# Reading an antibody interface with an HMA domain

The target was an HMA domain-containing protein from the Microgenomates group. HMA stands for heavy-metal-associated, a small fold commonly involved in handling metal ions.

Target sequence: MTTIIKLSNLTCPACQKVTQNRIGKISGVTEVKVDLVSGKAEINAGRVINNEEVTAALQGTPYQIV

The binder was an antibody Fv, made of heavy and light variable domains.

Starting design: VH: QVQLQESGPGLVEPSGTLSLTCAVSGGSINSDYWWTWVRQTPGTGLEWIGEIDVNGTTDYNPSLKSRVTISVDKSKNQFSLKLSSVIAADTAAYYCARQVADTLPLDYWGQGTLVTVSS VL: DIQMTQSPSSLSASVGDRVSITCRASQNIFNLLNWYQQKPGKAPKLLINAASTLQSGVPSRVSGSGSGTDFTLTISSLQSEDFATYYCQQYYSSPFTFGQGTKVEIK

Folding the sequences together gives this model.
């Protein structure tokens, strides 16, 4: 299952890694690819990942679903 | 306890290449961290040079990008800095540091090594 | 590049004084700011991550506040070991720039 979302405020490779690592800790996620240019996050998982789970994983950061 | 230690020549001739190695002990070069070089000129502030992750992905200060190469050697648990075509303004204390990938602070620093660009 | 401007450049204070150091970013950096302490001849030491989160082992008299463009490091009761230079660093966008530093001198 692939979920595609768009994130705000991705401005550097380290910032990309923060978002990939945090989203990757969501239960059932197998791979996260974040593209700095587009701001898209491609989330591969054994289930559908909903927006609320992503928001919770990014709590305390400026990175938000747009 | 993680420790970082810089090594390399303390004197480099103008137009030459500054080459430093950071040895990491008490911890591993892995995906939890970025590995960072920072320099400090005498009497001035700190300048971020760039960083590298375990996979070789780099991010360089644009002001130095044309002259800088950062490399990682996972088997030796080391990462390195090369700065080419050095000038007097490159005289500085050079620090290696570890950046926590999840929160992005530089939580451990080496003790620093002074590199002088002089004939 | 995001410019980080610290003020004051230096200050002198007595043991027990409350001191504050400010850091201003040239654009919104949210809370993505670190504070470091550097003593003469030593590497910087991380004090605060994310504007306000104290590192383990940092005394509770040290605190950070602010968001957006304006940030403050406060030492509520200055001790002799707080003599140092303090630097802010933004990590919102590379290059991850530092402030010019604030030297705290103990009278």
């Amino acid at each position: 299952m692939t979920t595609i979302i768009k994130l705000s405020n991705l401005t550097c490779p380290a910032c990309q890694k923060v978002t990939q690592n945090r989203i990757g800790k969501i239960s059932g996620v197998t791979e996260v690819k974040v593209d700095l240019v587009s701001g898209k996050a491609e989330i591969n998982a054994g289930r559908v990942i909903n927006n609320e789970e992503v928001t919770a994983a990014l709590q305390g950061t400026p990175y938000q679903i747009v | 306890q993680v420790q970082l230690q810089e090594s390399g020549p303390g004197l480099v001739e103008p137009s030459g290449t500054l080459s430093l190695t950071c040895a990491v002990s008490g911890g591993s070069i892995n995906s939890d961290y970025w590995w960072t070089w920072v320099r400090q000129t005498p009497g001035t502030g700190l300048e971020w040079i760039g960083e590298i992750d375990v996979n070789g992905t780099t991010d360089y200060n644009p002001s130095l990008k044309s002259r800088v190469t950062i490399s990682v050697d996972k088997s030796k648990n080391q990462f390195s800095l090369k700065l080419s075509s050095v000038i007097a303004a490159d005289t500085a204390a050079y620090y290696c540091a570890r950046q926590v990938a999840d929160t992005l602070p530089l939580d451990y620093w080496g003790q620093g090594t002074l590199v002088t660009v002089s004939s | 590049d995001i410019q980080m401007t610290q003020s004051p450049s230096s200050l002198s204070a007595s043991v027990g004084d409350r001191v504050s150091i400010t850091c201003r970013a040239s654009q919104n950096i949210f809370n993505l700011l670190n504070w470091y302490q550097q003593k003469p001849g030593k590497a910087p030491k991380l004090l605060i991550n994310a504007a306000s989160t104290l590192q383990s082992g940092v005394p509770s008299r040290v605190s950070g506040s602010g968001s957006g463009t304006d940030f403050t490091l406060t030492i509520s009761s200055l001790q002799s070991e707080d003599f140092a230079t303090y630097y802010c660093q933004q990590y919102y966008s590379s290059p991850f720039t530092f402030g010019q530093g604030t030297k705290v001198e103990i009278k």

The site combined helical residues P13, A14, K17, V18 and R22 with loop residues N9, T11, C12, G60, P62 and Y63. Target residues carry no prefix, while H: and L: mark the binder's heavy and light chains, each numbered sequentially. Every variant was compared with the parent, meaning the best design up to that point. All structures and binding verdicts here came from computation, not experiment.

## H:L104P

The H:L104P variant's engagement with the target likely faded. In CDR-H3, leucine had rested against A14 and V18, whereas proline reached only V18. H:W34 also lost touch with P13, and H:A101 with K17. Proline is shorter and restricts the backbone, so it may have disturbed the loop's fit against the helix. The parent was kept.

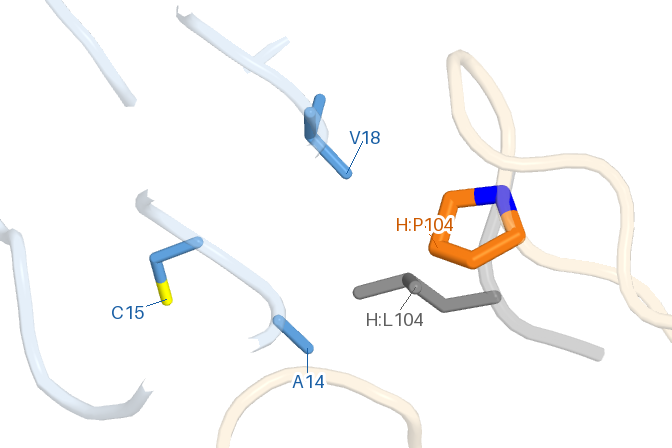
H:L104P near A14, C15 and V18, with the old side chain in gray, the new one in orange and target residues in blue. In every panel, a dashed line is a polar contact in that particular model; the text goes by what most predictions agree on, which may be fewer bonds.

## H:D59N

The binding outlook for H:D59N was likely negative, and the parent stayed. The CDR-H2 aspartate had lain against P13, but asparagine found no lasting contact and the pose shifted. H:S31 gained a backbone hydrogen bond to N21, and salt bridges joined H:D32 to K25 and H:E51 to K17. However, H:W34 left P13 and A14, and H:A101 left K17. The new polar links apparently did not repay the lost packing.

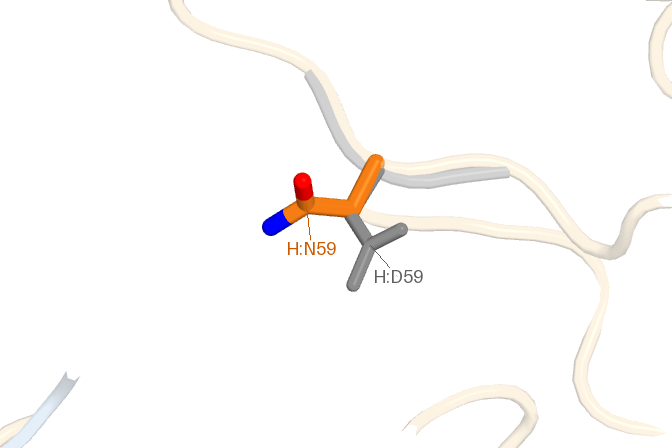
H:D59N, with the old binder laid onto the new pose and no target residue close enough to draw.

## H:D59Y + H:A101K

Introduced into the binder, H:D59Y + H:A101K gave a severely compromised predicted affinity and were discarded. The original residues had touched P13 and K17 respectively, but the variant could not be placed reliably. Tyrosine may have crowded P13, or lysine may have repelled K17; the pair did not separate these possibilities.

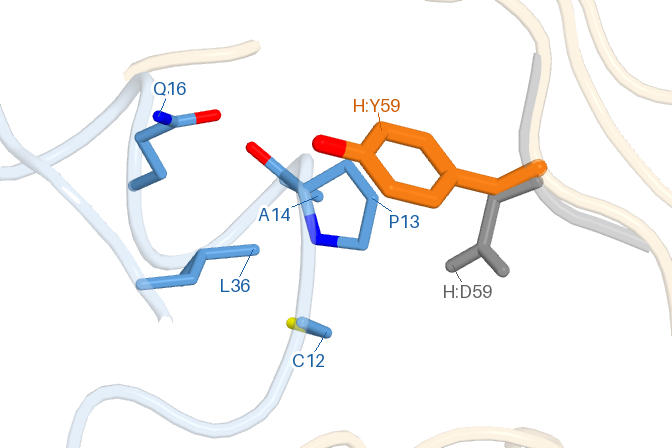
H:D59Y near C12, P13, A14, Q16 and L36, with the variant laid onto the parent's pose.

## L:F30W

With L:F30W, predicted binding was essentially unaffected. Tryptophan lay against N9 and P62, just as phenylalanine had in CDR-L1. Aromatic faces suit proline rings, and this spot seemed to accept a larger one without rewarding it. The parent retained phenylalanine.

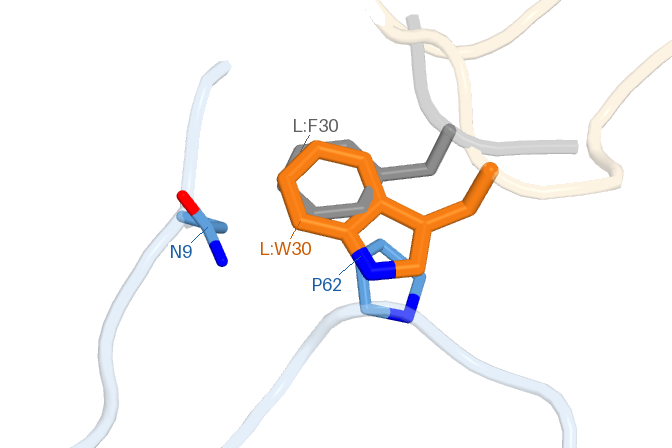
L:F30W beside N9 and P62.

## L:Y92F

In this binder, L:Y92F boosted predicted binding. The CDR-L3 tyrosine had hydrogen-bonded to N9, while touching T11 and forming a backbone hydrogen bond with it. Phenylalanine gave up the N9 bond but preserved the T11 interactions and settled against N9 and P62. Neighbouring L:S93 also reached T11. Removing the hydroxyl plausibly allowed a closer fit, worth more than the bond. This variant became the parent.

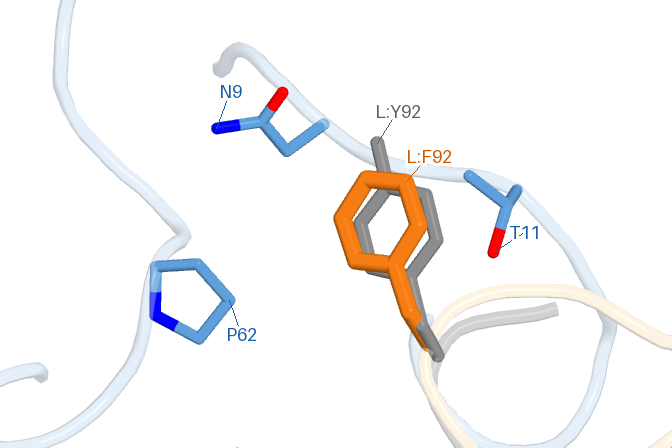
L:Y92F beside N9, T11 and P62.

## H:T57V + L:F92I

Between the parent and H:T57V + L:F92I, the better predicted binder was by far the parent, which was kept. H:T57 in CDR-H2 had only grazed P13, while L:F92 had covered N9, T11 and P62. No dependable pose emerged for the variant. Branched isoleucine may have been a poor substitute for a flat ring, though valine could have contributed.

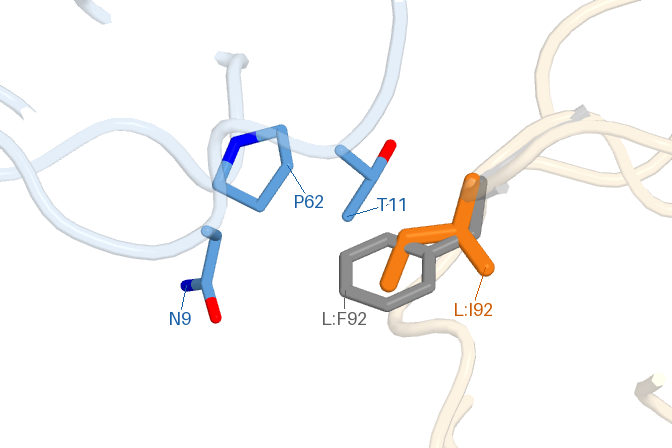
L:F92I near N9, T11 and P62, with the variant laid onto the parent's pose.

## H:A101D + L:F92L

The H:A101D + L:F92L variant's engagement likely fell sharply, and it was dropped. Alanine's contact with K17 and phenylalanine's with the target loops gave way to an uncertain pose. Aspartate near a lysine might look attractive, but a charge needs suitable geometry to offset shedding water. With the aromatic ring also gone, neither replacement could be blamed alone.

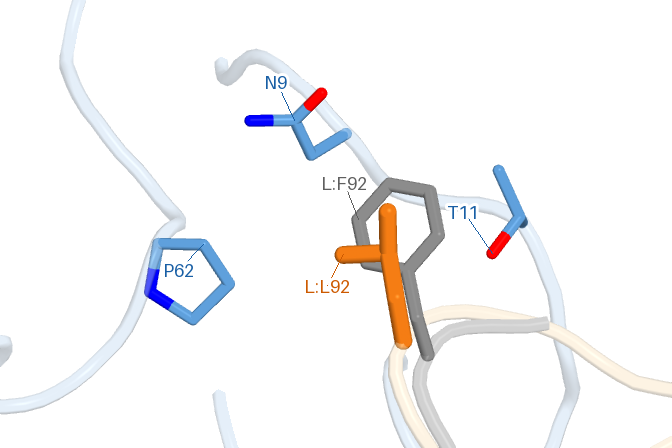
L:F92L with N9, T11 and P62.

## H:N55D + L:Y91G

The binding outlook for H:N55D + L:Y91G was likely positive, and both replacements entered the parent. Neither position, in CDR-H2 and CDR-L3 respectively, held a steady target contact before or after, although L:S94 newly met C12. Glycine may have let CDR-L3 resettle, or the added negative charge may have suited a site bearing K17 and R22. The contacts did not reveal which mattered.

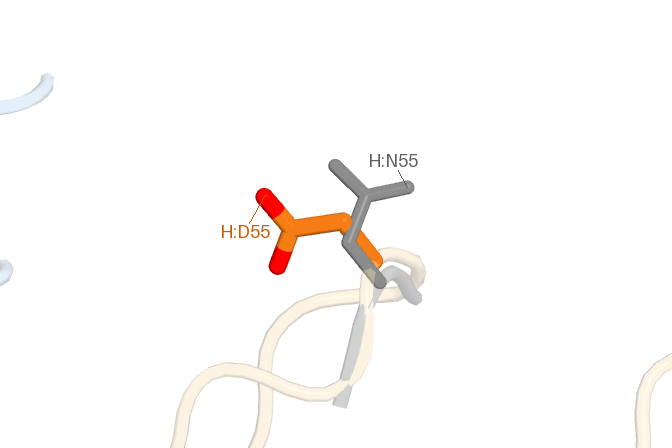
H:N55D, with no target residue close enough to draw.

## H:E51F + H:D53R

Together, H:E51F + H:D53R left predicted affinity badly compromised, so the parent stood. In its CDR-H2, H:E51 had brushed A14, and H:D53 had lain against K17 in a salt bridge. The variant had no trustworthy pose. Removing both acids and setting arginine opposite lysine probably spoiled the charge match, though phenylalanine's bulk may also have interfered.

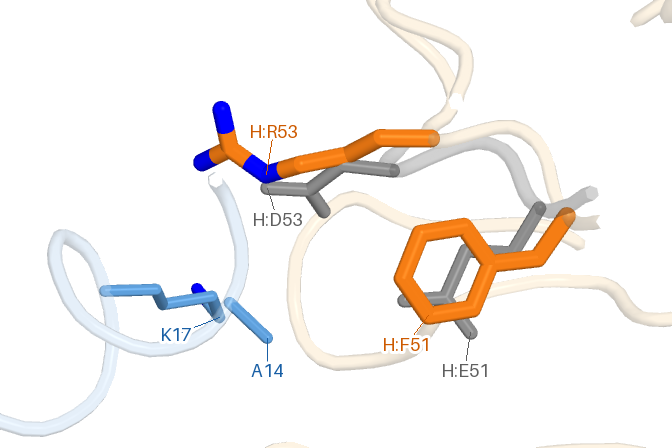
H:D53R and H:E51F with A14 and K17.

## H:S31G

On the matter of H:S31G, predicted binding suffered. The CDR-H1 serine had made a backbone hydrogen bond to K17; glycine held no stable contact, although H:D32 now touched N21. Glycine has the same backbone bonding groups, so its flexibility may have let them drift out of position. Serine was retained.

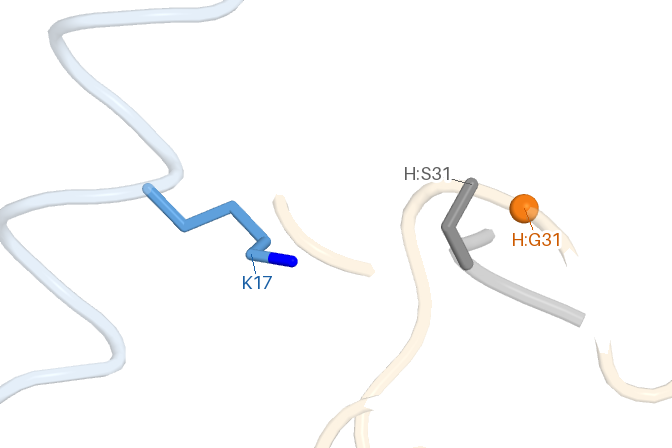
H:S31G beside K17.

## L:F30Y

L:F30Y reduced the binder's predicted affinity and was not adopted. Tyrosine preserved phenylalanine's contacts with N9 and P62 and added a hydrogen bond to N9, so the contacts alone did not explain the decline. As at L:92, the hydroxyl may have cost more in lost hydration or fit than its bond returned.

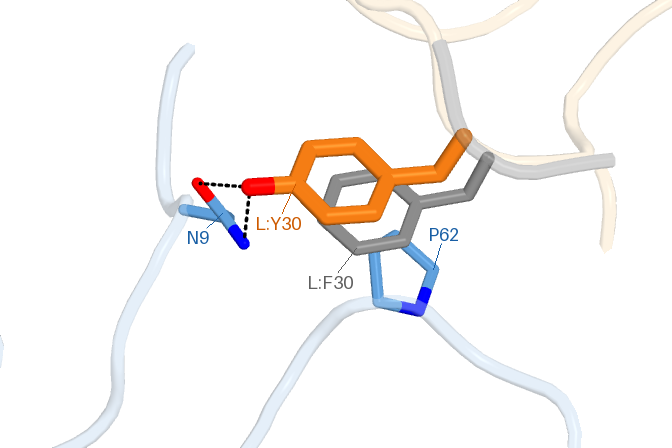
L:F30Y beside N9 and P62.

## L:S93I + L:S94V

Of the parent and L:S93I + L:S94V, the parent was predicted to bind much better and remained in place. Its CDR-L3 serines had nestled against T11 and C12 respectively, whereas the variant's placement was unresolved. Bulkier, branched side chains may have crowded this close approach or reshaped the loop, but their separate effects were unknown.

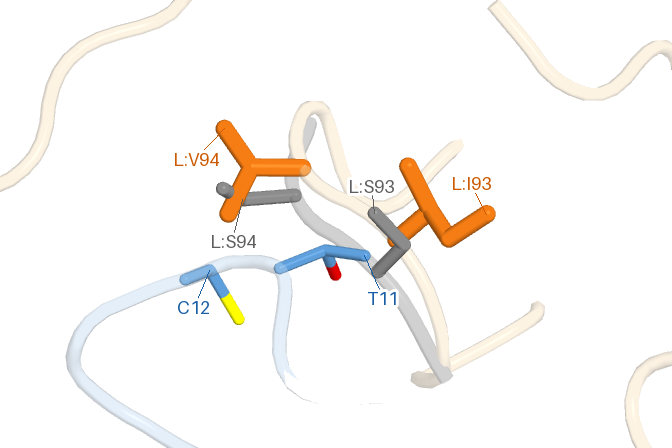
L:S93I and L:S94V near T11 and C12, with the variant laid onto the parent's pose.

## H:D102V + L:F30Q

The H:D102V + L:F30Q variant's hold on the target likely weakened greatly, and it was set aside. Valine could not reproduce the CDR-H3 aspartate's salt bridge with R22, and glutamine lacked the ring that had met N9 and P62. No credible pose remained, and either loss could have been responsible.

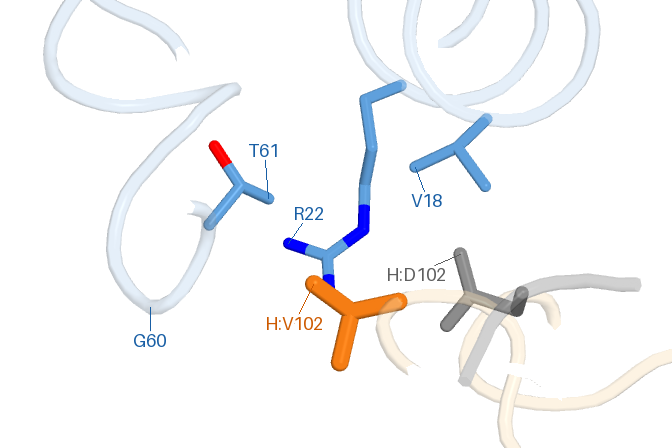
H:D102V with V18, R22, G60 and T61.

## H:D59N + L:F92A

The predicted outlook for H:D59N + L:F92A was strongly negative, leaving the parent unchanged. H:D59 had touched P13, and L:F92 by now rested on N9 and P62; the variant's position was indeterminate. H:D59N alone had already lowered predicted binding in an earlier parent, and shrinking the ring to a methyl group plausibly compounded the damage.

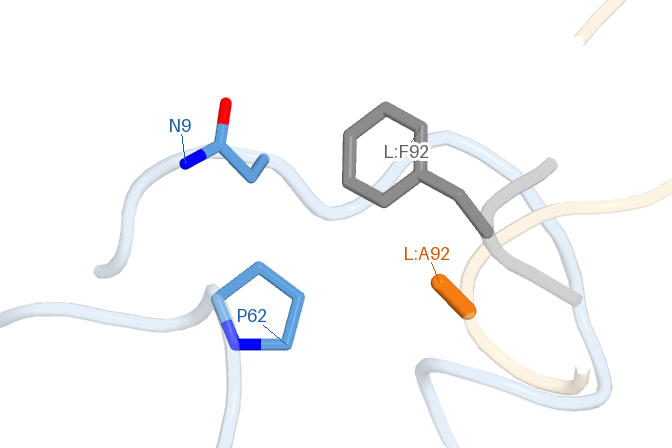
L:F92A with N9 and P62.

## H:Q99K + L:F92L

Introducing H:Q99K + L:F92L cut predicted affinity steeply, and neither was kept. In CDR-H3, lysine skimmed A14 as glutamine had. Leucine kept P62 but lost N9. Although H:T57 gained contact with P13, H:L104 and L:F96 lost A14, and L:S94 lost C12. This wider loosening could have reflected the missing ring, the added positive charge, or both.

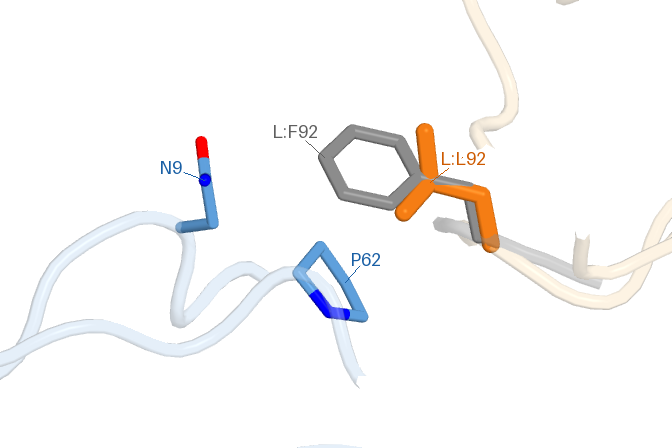
L:F92L beside N9 and P62.

## H:Y33T

For H:Y33T, predicted binding suffered greatly, and the parent was retained. The CDR-H1 tyrosine had made only glancing contact with K17, threonine made no steady contact, and L:S94 lost C12. These modest changes did not account for so large a drop. The tyrosine may have supported the shape of the binding loops.

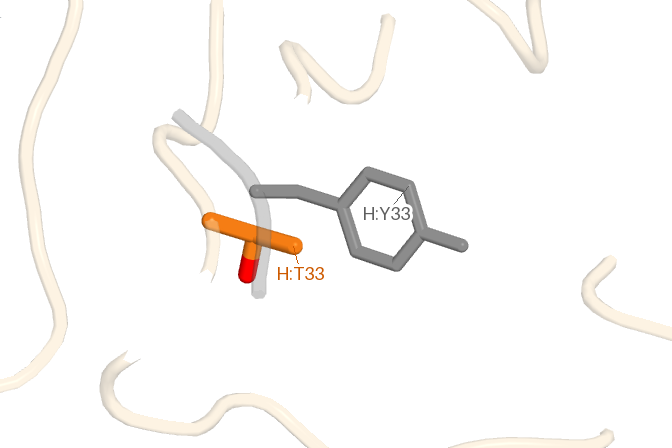
H:Y33T, with no target residue close enough to draw.

## L:F30L

In this binder, L:F30L greatly reduced predicted binding and was rejected. Phenylalanine had lain against N9 and P62, but with leucine the complex could not be modelled with confidence. Since tryptophan had been tolerated and tyrosine had cost less, this position appeared to need an aromatic face beyond simple hydrophobicity.

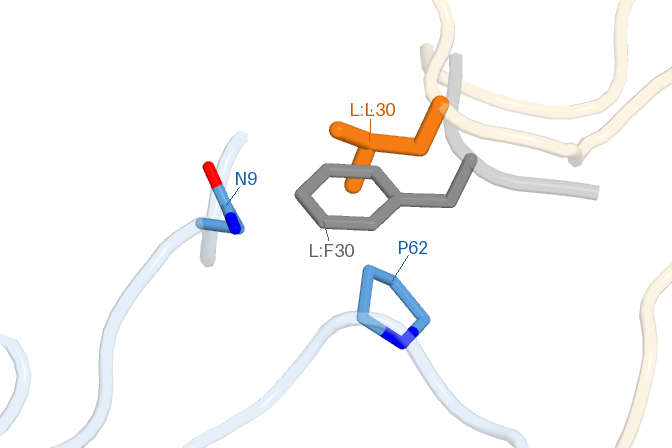
L:F30L with N9 and P62.

## The final design and what the target favored

The best design carried H:N55D + L:Y91G + L:Y92F. It was predicted to bind far better than the start, with a confidently modelled interface.

Final design: VH: QVQLQESGPGLVEPSGTLSLTCAVSGGSINSDYWWTWVRQTPGTGLEWIGEIDVDGTTDYNPSLKSRVTISVDKSKNQFSLKLSSVIAADTAAYYCARQVADTLPLDYWGQGTLVTVSS VL: DIQMTQSPSSLSASVGDRVSITCRASQNIFNLLNWYQQKPGKAPKLLINAASTLQSGVPSRVSGSGSGTDFTLTISSLQSEDFATYYCQQGFSSPFTFGQGTKVEIK

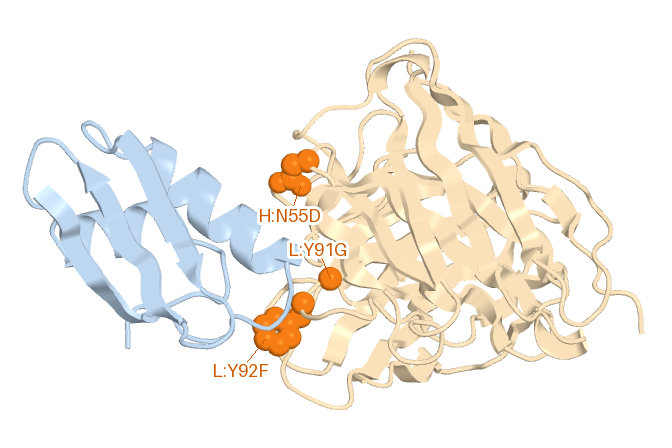
The whole final complex, with the target in pale blue, the binder in pale orange and side chains differing from the start as orange spheres.

Against N9 and P62, the predictions favored aromatic rings without hydroxyls: phenylalanine at L:92, and phenylalanine or tryptophan at L:30, with L:L32 also covering P62. Leucine at L:30 fared badly alone, while non-aromatic residues at L:92 did so only in pairs, making that evidence less direct. Small serines at L:93 and L:94 appeared to suit T11 and C12, with L:F96 spanning C12 and A14.

Along the helix, the favored arrangement placed H:W34 over P13, A14 and K17, leucine at H:104 against A14, alanine at H:101 against K17, and aspartate at H:59 beside P13. Acidic H:D53 and H:D102 paired with K17 and R22, though neither was tested alone. Serine at H:31 and tyrosine at H:33 were also preferred, perhaps for holding CDR-H1 in shape, as was the H:D55 and L:G91 pair, which made no steady target contact.

Overall, the predictions argued against adding positive charge near the basic helix, crowding the T11 and C12 loop, putting proline at H:104 or glycine at H:31, and trading close aromatic packing for an extra hydrogen bond.